The target is a RICIN domain-containing protein from Actinoplanes, and the sequence used may cover only one domain of it.

Target sequence: MVPPAADRVGRILGVGGLCLDLNGAVAVDDNHIQVFTCNDTAAQRWTVAADGTLRVMGKCAVAADDGTVRITGCDGRPAAQWRAGGNGTLLQLATGDCLTDPGSGTRSGTGVRIEDCSGAERQRWQLP

Its site consisted mostly of loops, including Asn23 to Asp29, Asn31, His32 and Asn39 to Ala43, with Gln34 and Phe36 on a strand. The binder, a 63-residue minibinder, faced it with its second and third helices and the loop between them.

Starting binder: MTEREKILAEFKRFLEETKGLSKKEFLIELNPFANKYRDEEEQEIYLEFAEALAEELEKRPEN

Backbone model:
Amino acid sequence: MVPPAADRVGRILGVGGLCLDLNGAVAVDDNHIQVFTCNDTAAQRWTVAADGTLRVMGKCAVAADDGTVRITGCDGRPAAQWRAGGNGTLLQLATGDCLTDPGSGTRSGTGVRIEDCSGAERQRWQLP
Amino acid sequence: MTEREKILAEFKRFLEETKGLSKKEFLIELNPFANKYRDEEEQEIYLEFAEALAEELEKRPEN
């Protein structure tokens, strides 16, 4: 049995020191998640919840069919389940894929994706 | 002109240019617009106006 973790609140840092960020700070369903210059705003304040969700501005991060990561209401769907790996990965449980910055930390404003887990630094995240 | 006044004018122009877009179309256009505001002062000002966007978007059709 994996013991439940307490909710942890703070920034999620990717390679290159960019922060996981809600596009435009607009908490509307189907809006996408990106990496962006760290700015200490609500759009970058994540709850890594004990129930396995990643939350921002009252919404849950969900893997979409096209490989992007978006927000939706926190309705318990499997595409909203994430697990932190031992090497800094964030595993999406429904797909078995890893949260990825396709720009490898070089470009603020790059939409994040789920991609096959490879161990690359662009798939490593520092959680609160 | 202050930085705040400049950003407000850009914000109003963006809203006018995207008038009539669906929620989905608007969010696509929002990405490059919002990403222009990179430094701390610009982001703080942008975020004051972004709260109003969520309210406006709730009124738009999904597609």

All structures and effects on binding were computed, and none was tested by experiment. Each step was compared with the parent, the best design up to that point. Residues belong to the binder unless marked as the target's.

## Step 1: A54L

A54L scored level with the parent and was not kept. On helix 3, Ala54 had only grazed target Val26 and Val28. Leucine reached far enough to rest against target Val26, but this added hydrophobic contact brought no predicted benefit.

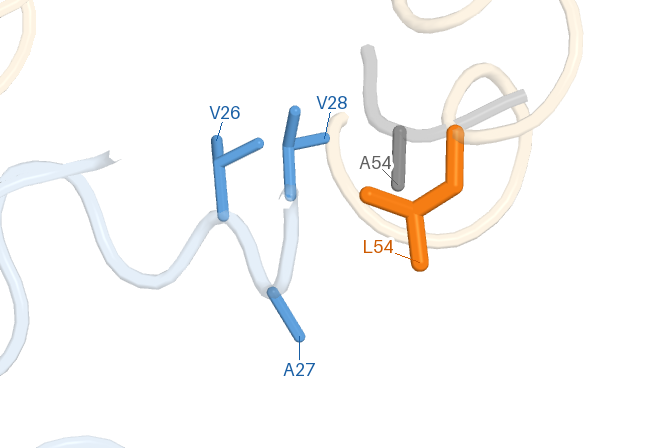
A54L beside target Val26, Ala27 and Val28, with the old side chain gray, the new one orange and target residues blue. Here and below, any dashes link polar atoms that lie close in one sampled model; the text counts only contacts that most of the models share.

## Step 2: L27T

With L27T, the design scored below the parent. Leu27, on helix 2, had lain against target Asn31, and the variant could not be placed reliably. Threonine is shorter and more polar, so it may have covered that surface poorly.

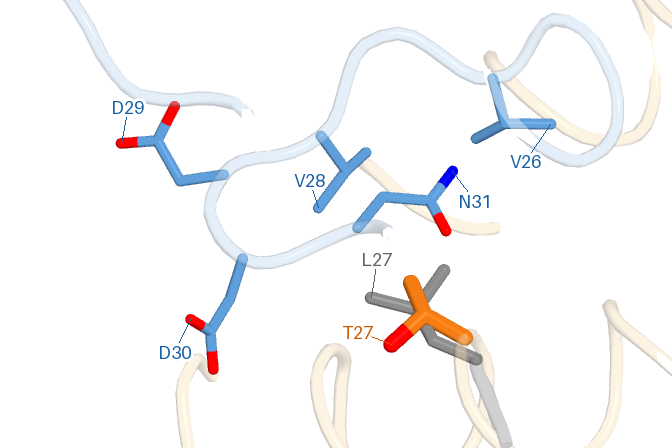
L27T with target Val26, Val28 and Asn31.

## Step 3: Y46F

Y46F scored about the same as the parent, which stayed. Tyr46, on helix 3, had both touched target Gly24 and hydrogen-bonded to its backbone. Phenylalanine kept the ring contact without the bond, suggesting that the hydroxyl was dispensable.

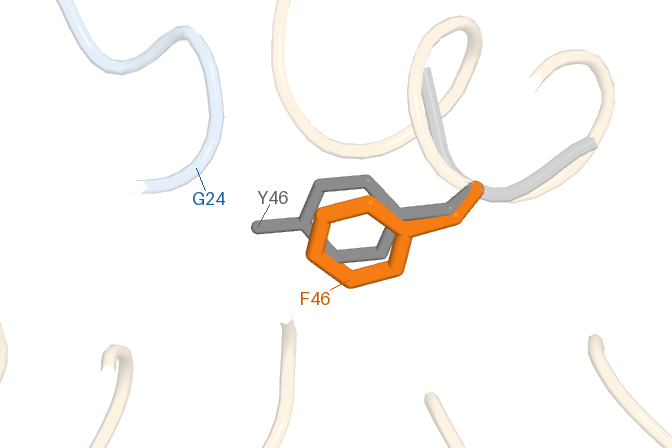
Y46F next to target Gly24.

## Step 4: L27E

L27E scored below the parent. Leucine's contact with target Asn31 gave way to an uncertain binding position. A carboxylate near target Asp29 and Asp30 could be unfavorable, though the loss of leucine's nonpolar bulk would account for the threonine result too.

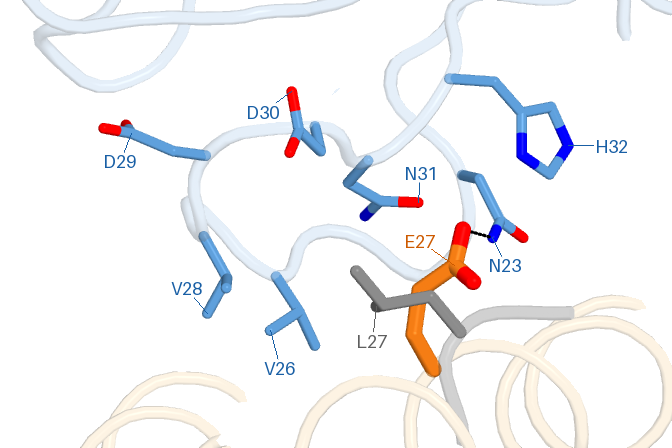
L27E near target Asp29, Asp30 and Asn31.

## Step 5: L30R/A50T

The pair L30R/A50T scored below the parent. Leu30, on helix 2, had rested on target Val26, while Ala50, on helix 3, skimmed target Gly24 and Val26. No dependable arrangement emerged. A charge at this hydrophobic contact or crowding by threonine could have been responsible.

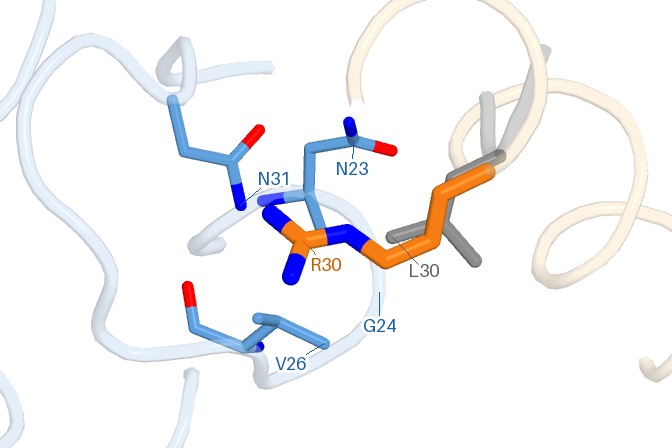
L30R, with the variant laid onto the earlier design's pose, near target Gly24 and Val26.

## Step 6: L47F

L47F scored above the parent and replaced it. From helix 3, Leu47 had touched only target Thr41. Phenylalanine kept that contact and also reached target Ala25, Ala42 and Met57. Its broad ring appeared to fill a largely nonpolar patch that leucine had left open.

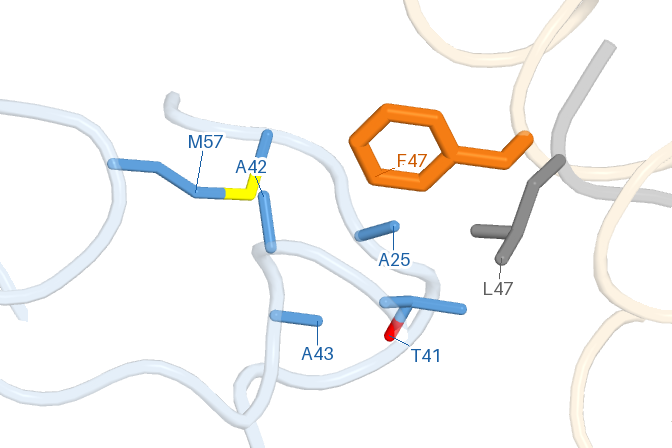
L47F among target Ala25, Thr41, Ala42 and Met57.

## Step 7: N31L

The N31L variant scored below the parent. Asn31, on helix 2, had hydrogen-bonded to target Asn23 and Gln34 and leaned on target His32. With leucine, the binder's placement became uncertain. Leucine is similar in size but has no side-chain donor or acceptor, so the missing bonds were the likely cause.

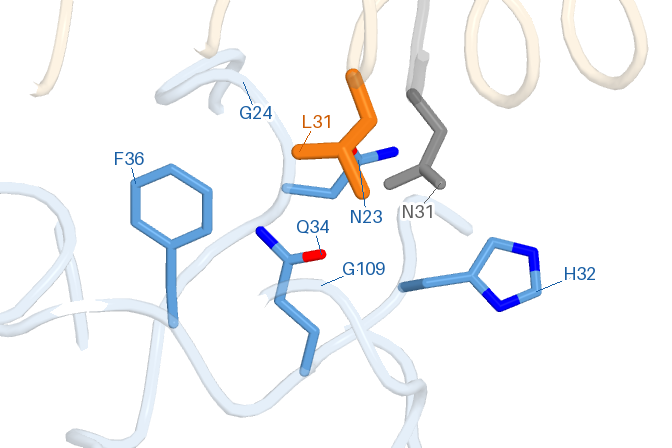
N31L facing target Asn23, His32 and Gln34.

## Step 8: N31Q/N35Y

Together, N31Q/N35Y scored below the parent. One helical turn beyond Asn31, Asn35 had also bonded to target Gln34 and touched target Phe36. The variant had no trustworthy docked position. Both new side chains can hydrogen-bond, but their greater length may have spoiled the geometry. Their separate effects were unknown.

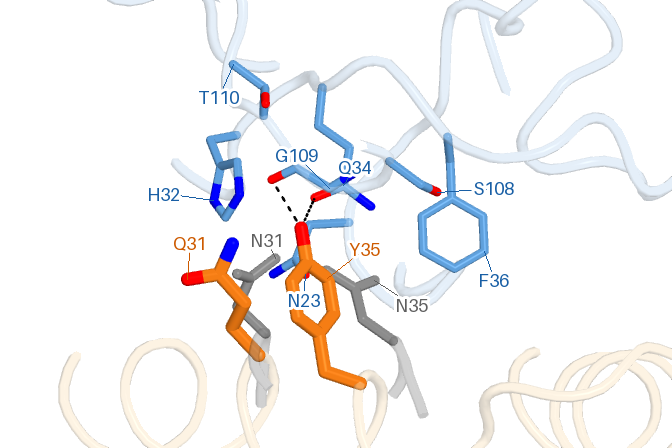
N31Q/N35Y with target Asn23, His32, Gln34 and Phe36.

## Step 9: Q43E

Q43E scored below the parent. Gln43, early in helix 3, had touched target Phe36 and hydrogen-bonded to target Asn39. Glutamate kept the bond but lay against target Asn39 and Thr41 instead. Elsewhere, Lys23 gained a bond to the backbone of target Asp29, and Arg38 a salt bridge with target Asp21. Leaving the aromatic ring, or bringing negative charge toward target Asp40, may have outweighed these gains.

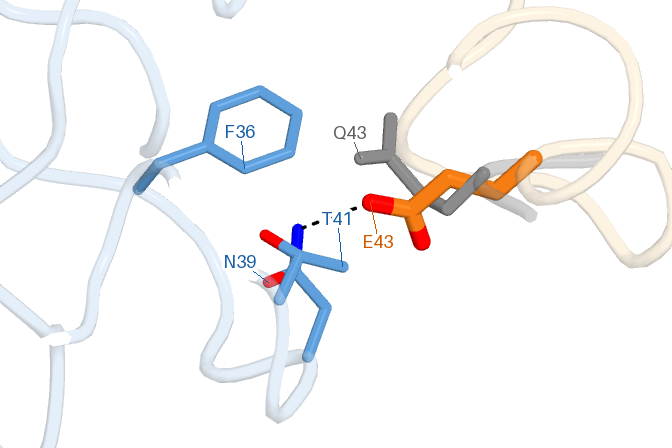
Q43E beside target Phe36, Asn39 and Thr41.

## Step 10: L30S

L30S scored far below the parent. Leu30 had covered target Gly24 and Val26, and with serine the complex could not be modeled reliably. As a lone swap, this supported a need for hydrophobic bulk here, which neither serine nor the earlier charged arginine would meet well.

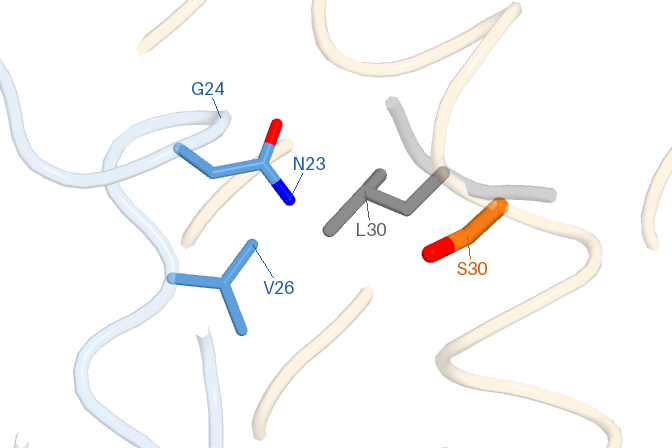
L30S near target Asn23, Gly24 and Val26.

## Step 11: L57V

L57V scored far above the parent and was carried forward. Late in helix 3, both leucine and valine rested on target Val28, and neighboring Glu58 now touched it too. The shorter side chain may have let the helix settle more snugly, although so small a change in contacts hardly explained the size of the gain.

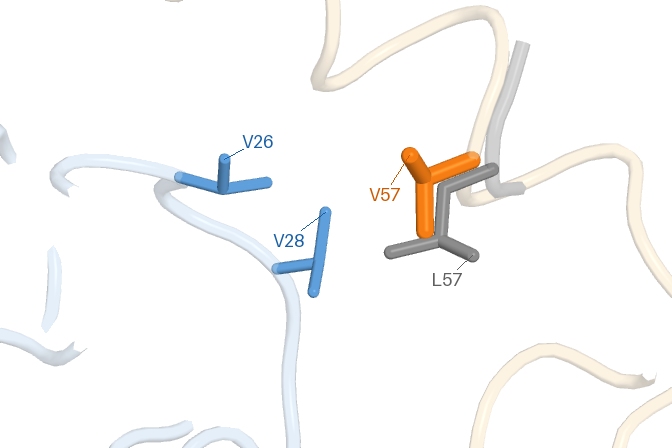
L57V with target Val26 and Val28.

## Step 12: I45V

The design with I45V scored below the parent. Neither side chain at this helix 3 position made lasting contact with the target. Arg38, however, lost its hydrogen bond to target Ser108 and came to touch target Phe36. The effect was probably indirect, perhaps through the binder's own packing.

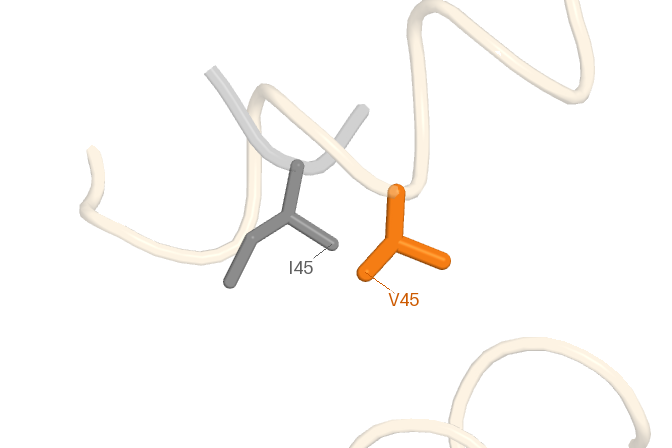
I45V, with no target residue close enough to be drawn.

## Step 13: E58M

E58M scored far below the parent. Glu58, near the end of helix 3, had touched target Val28, and methionine did the same, so the contacts left the drop unexplained. A more hydrophobic side chain beside a valine did not guarantee better predicted binding.

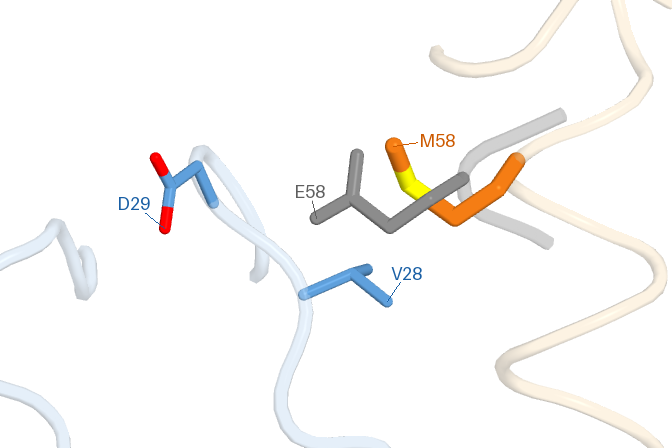
E58M near target Val28 and Asp29.

## Step 14: R38E/A54L

R38E/A54L scored above the parent, and both swaps were kept. In the connecting loop, Arg38 had hydrogen-bonded to target Ser108. Glutamate retained that bond, added one to target Thr37 and lay against target Phe36. Leu54, like alanine, only brushed target Val26, Ala27 and Val28. Gln43 gained packing against target Asn39, while Glu58 left target Val28. The new contacts and step 1 pointed toward Glu38, but it was never tried alone.

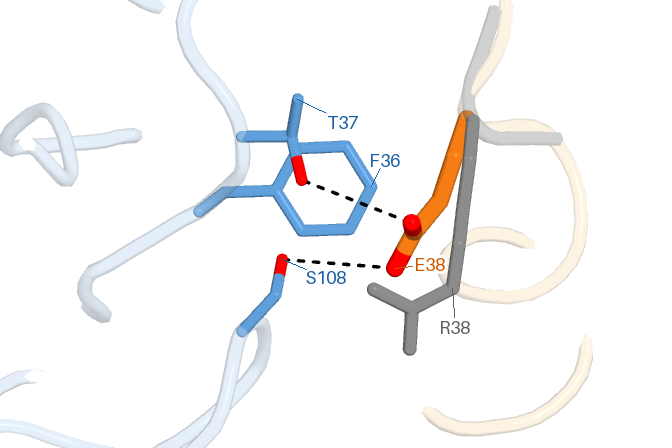
R38E with target Phe36, Thr37 and Ser108.

## Step 15: L27N/Y46R

The combination L27N/Y46R scored far below the parent. Leu27 had touched target Asn31 and bonded through its backbone to target Asn23, and Tyr46 had held target Gly24. The variant's position on the target was unresolved. A polar residue at 27 fitted the earlier losses there, but removing the ring at 46 may also have mattered.

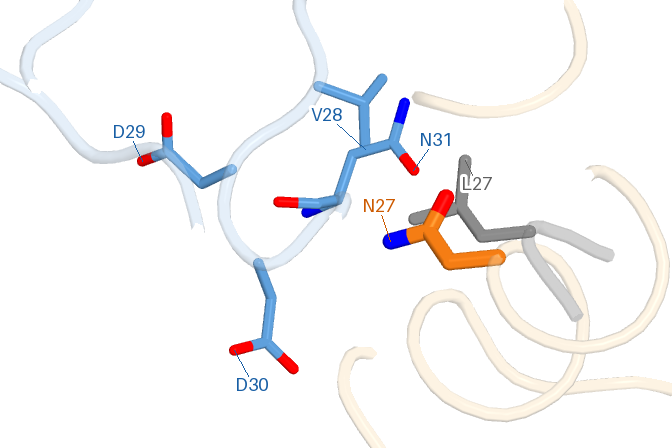
L27N near target Val28, Asp29, Asp30 and Asn31.

## Step 16: Q43A/E44K

Q43A/E44K scored above the parent and took its place. Ala43 gave up glutamine's hydrogen bond to target Asn39 but still touched that residue, as Glu40 now did. Glu44 had made no stable contact, whereas Lys44 formed a salt bridge with target Asp40. Complementary charge and reduced bulk could both have helped this part of helix 3 approach the target loop.

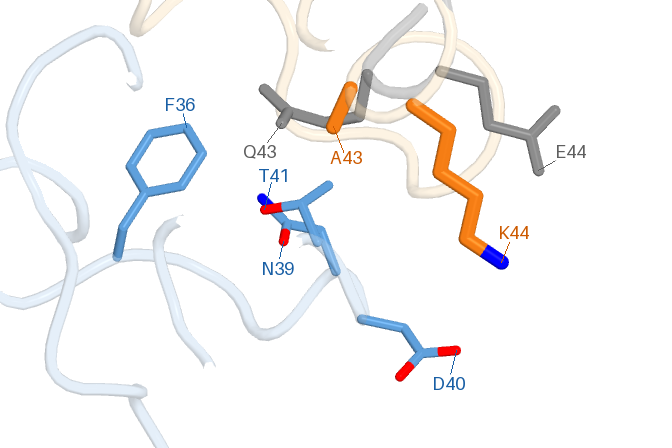
Q43A/E44K beside target Phe36, Asn39, Asp40 and Thr41.

## Step 17: A9E/A52I

A9E/A52I scored on a par with the parent and was set aside. Position 9, on helix 1, and position 52, on helix 3, stayed clear of the target before and after. Glu38 regained a bond to target Thr37 and Leu54 met target Val26, without a predicted advantage.

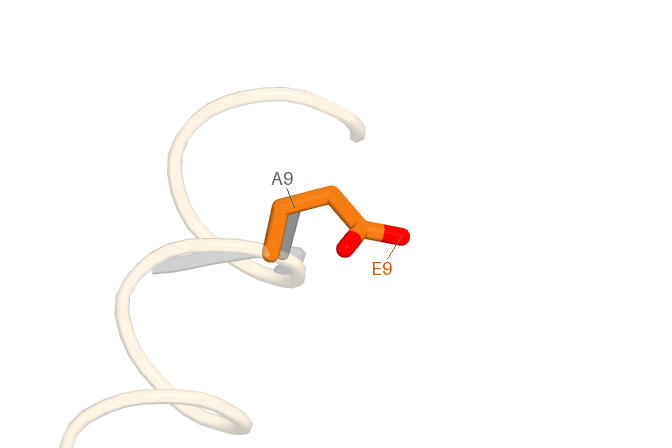
A9E, with no target residue within drawing range.

## Step 18: A43H

A43H scored below the parent. Histidine touched target Asn39 as alanine had, and Glu38 gained a bond and packing with target Thr37. However, the Lys44 salt bridge disappeared, Glu40 left target Asn39, and Phe47 left target Met57. The bulky ring plausibly held the helix away from the target.

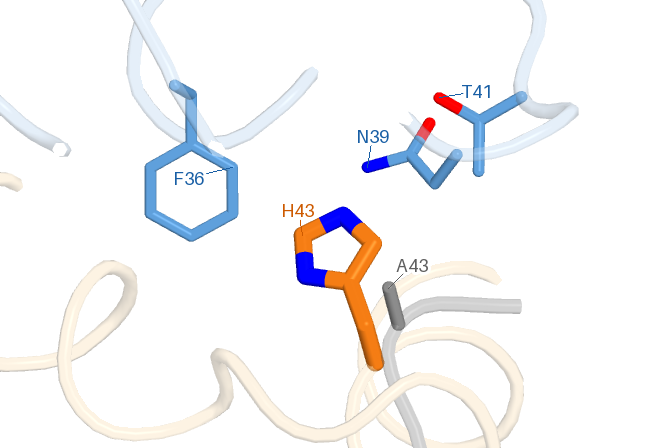
A43H with target Phe36, Asn39 and Thr41.

## Step 19: A34S

A34S scored even with the parent and was not adopted. On helix 2, Ala34 had made glancing contact with target Gly24 and Phe36. Serine did likewise and also brushed target Asn23, but its hydroxyl gained no hydrogen bond to the target.

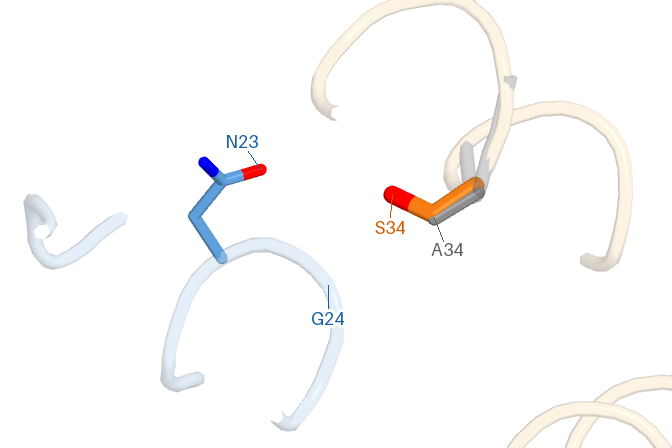
A34S near target Asn23 and Gly24.

## The final design

The best design came from step 16 and carried R38E/Q43A/E44K/L47F/A54L/L57V. It scored far above the starting binder, with a confidently predicted interface.

Final binder: MTEREKILAEFKRFLEETKGLSKKEFLIELNPFANKYEDEEEAKIYFEFAEALLEEVEKRPEN

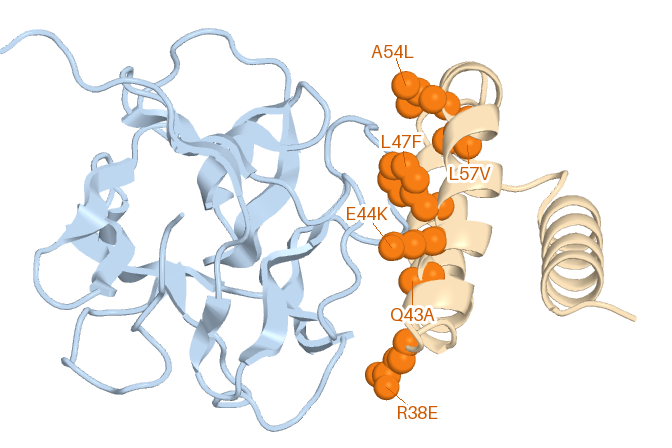
The final complex, with the target pale blue, the binder pale orange and side chains changed from the start as orange spheres.

## What the target wants

Along helix 2, the predictions favored leucines at 27 and 30, covering target Asn31, Gly24 and Val26. They also favored the short amide of Asn31, bonded to target Asn23 and Gln34. Asn35 shared target Gln34, though it was changed only as part of a pair.

Along helix 3, they favored an aromatic Phe47 against target Ala25, Thr41, Ala42 and Met57, and a compact Val57 against target Val28. Either tyrosine or phenylalanine served at 46, over target Gly24. Paired swaps supported Glu38 by target Phe36 and Ser108, and a small residue at 43 with a positive Lys44 opposite target Asp40.

The predictions argued against polar or charged replacements at 27 and 30, leucine at 31, glutamate or histidine at 43, valine at 45 and methionine at 58. Extra contacts alone were a poor guide, since several designs gained them without any rise in predicted binding.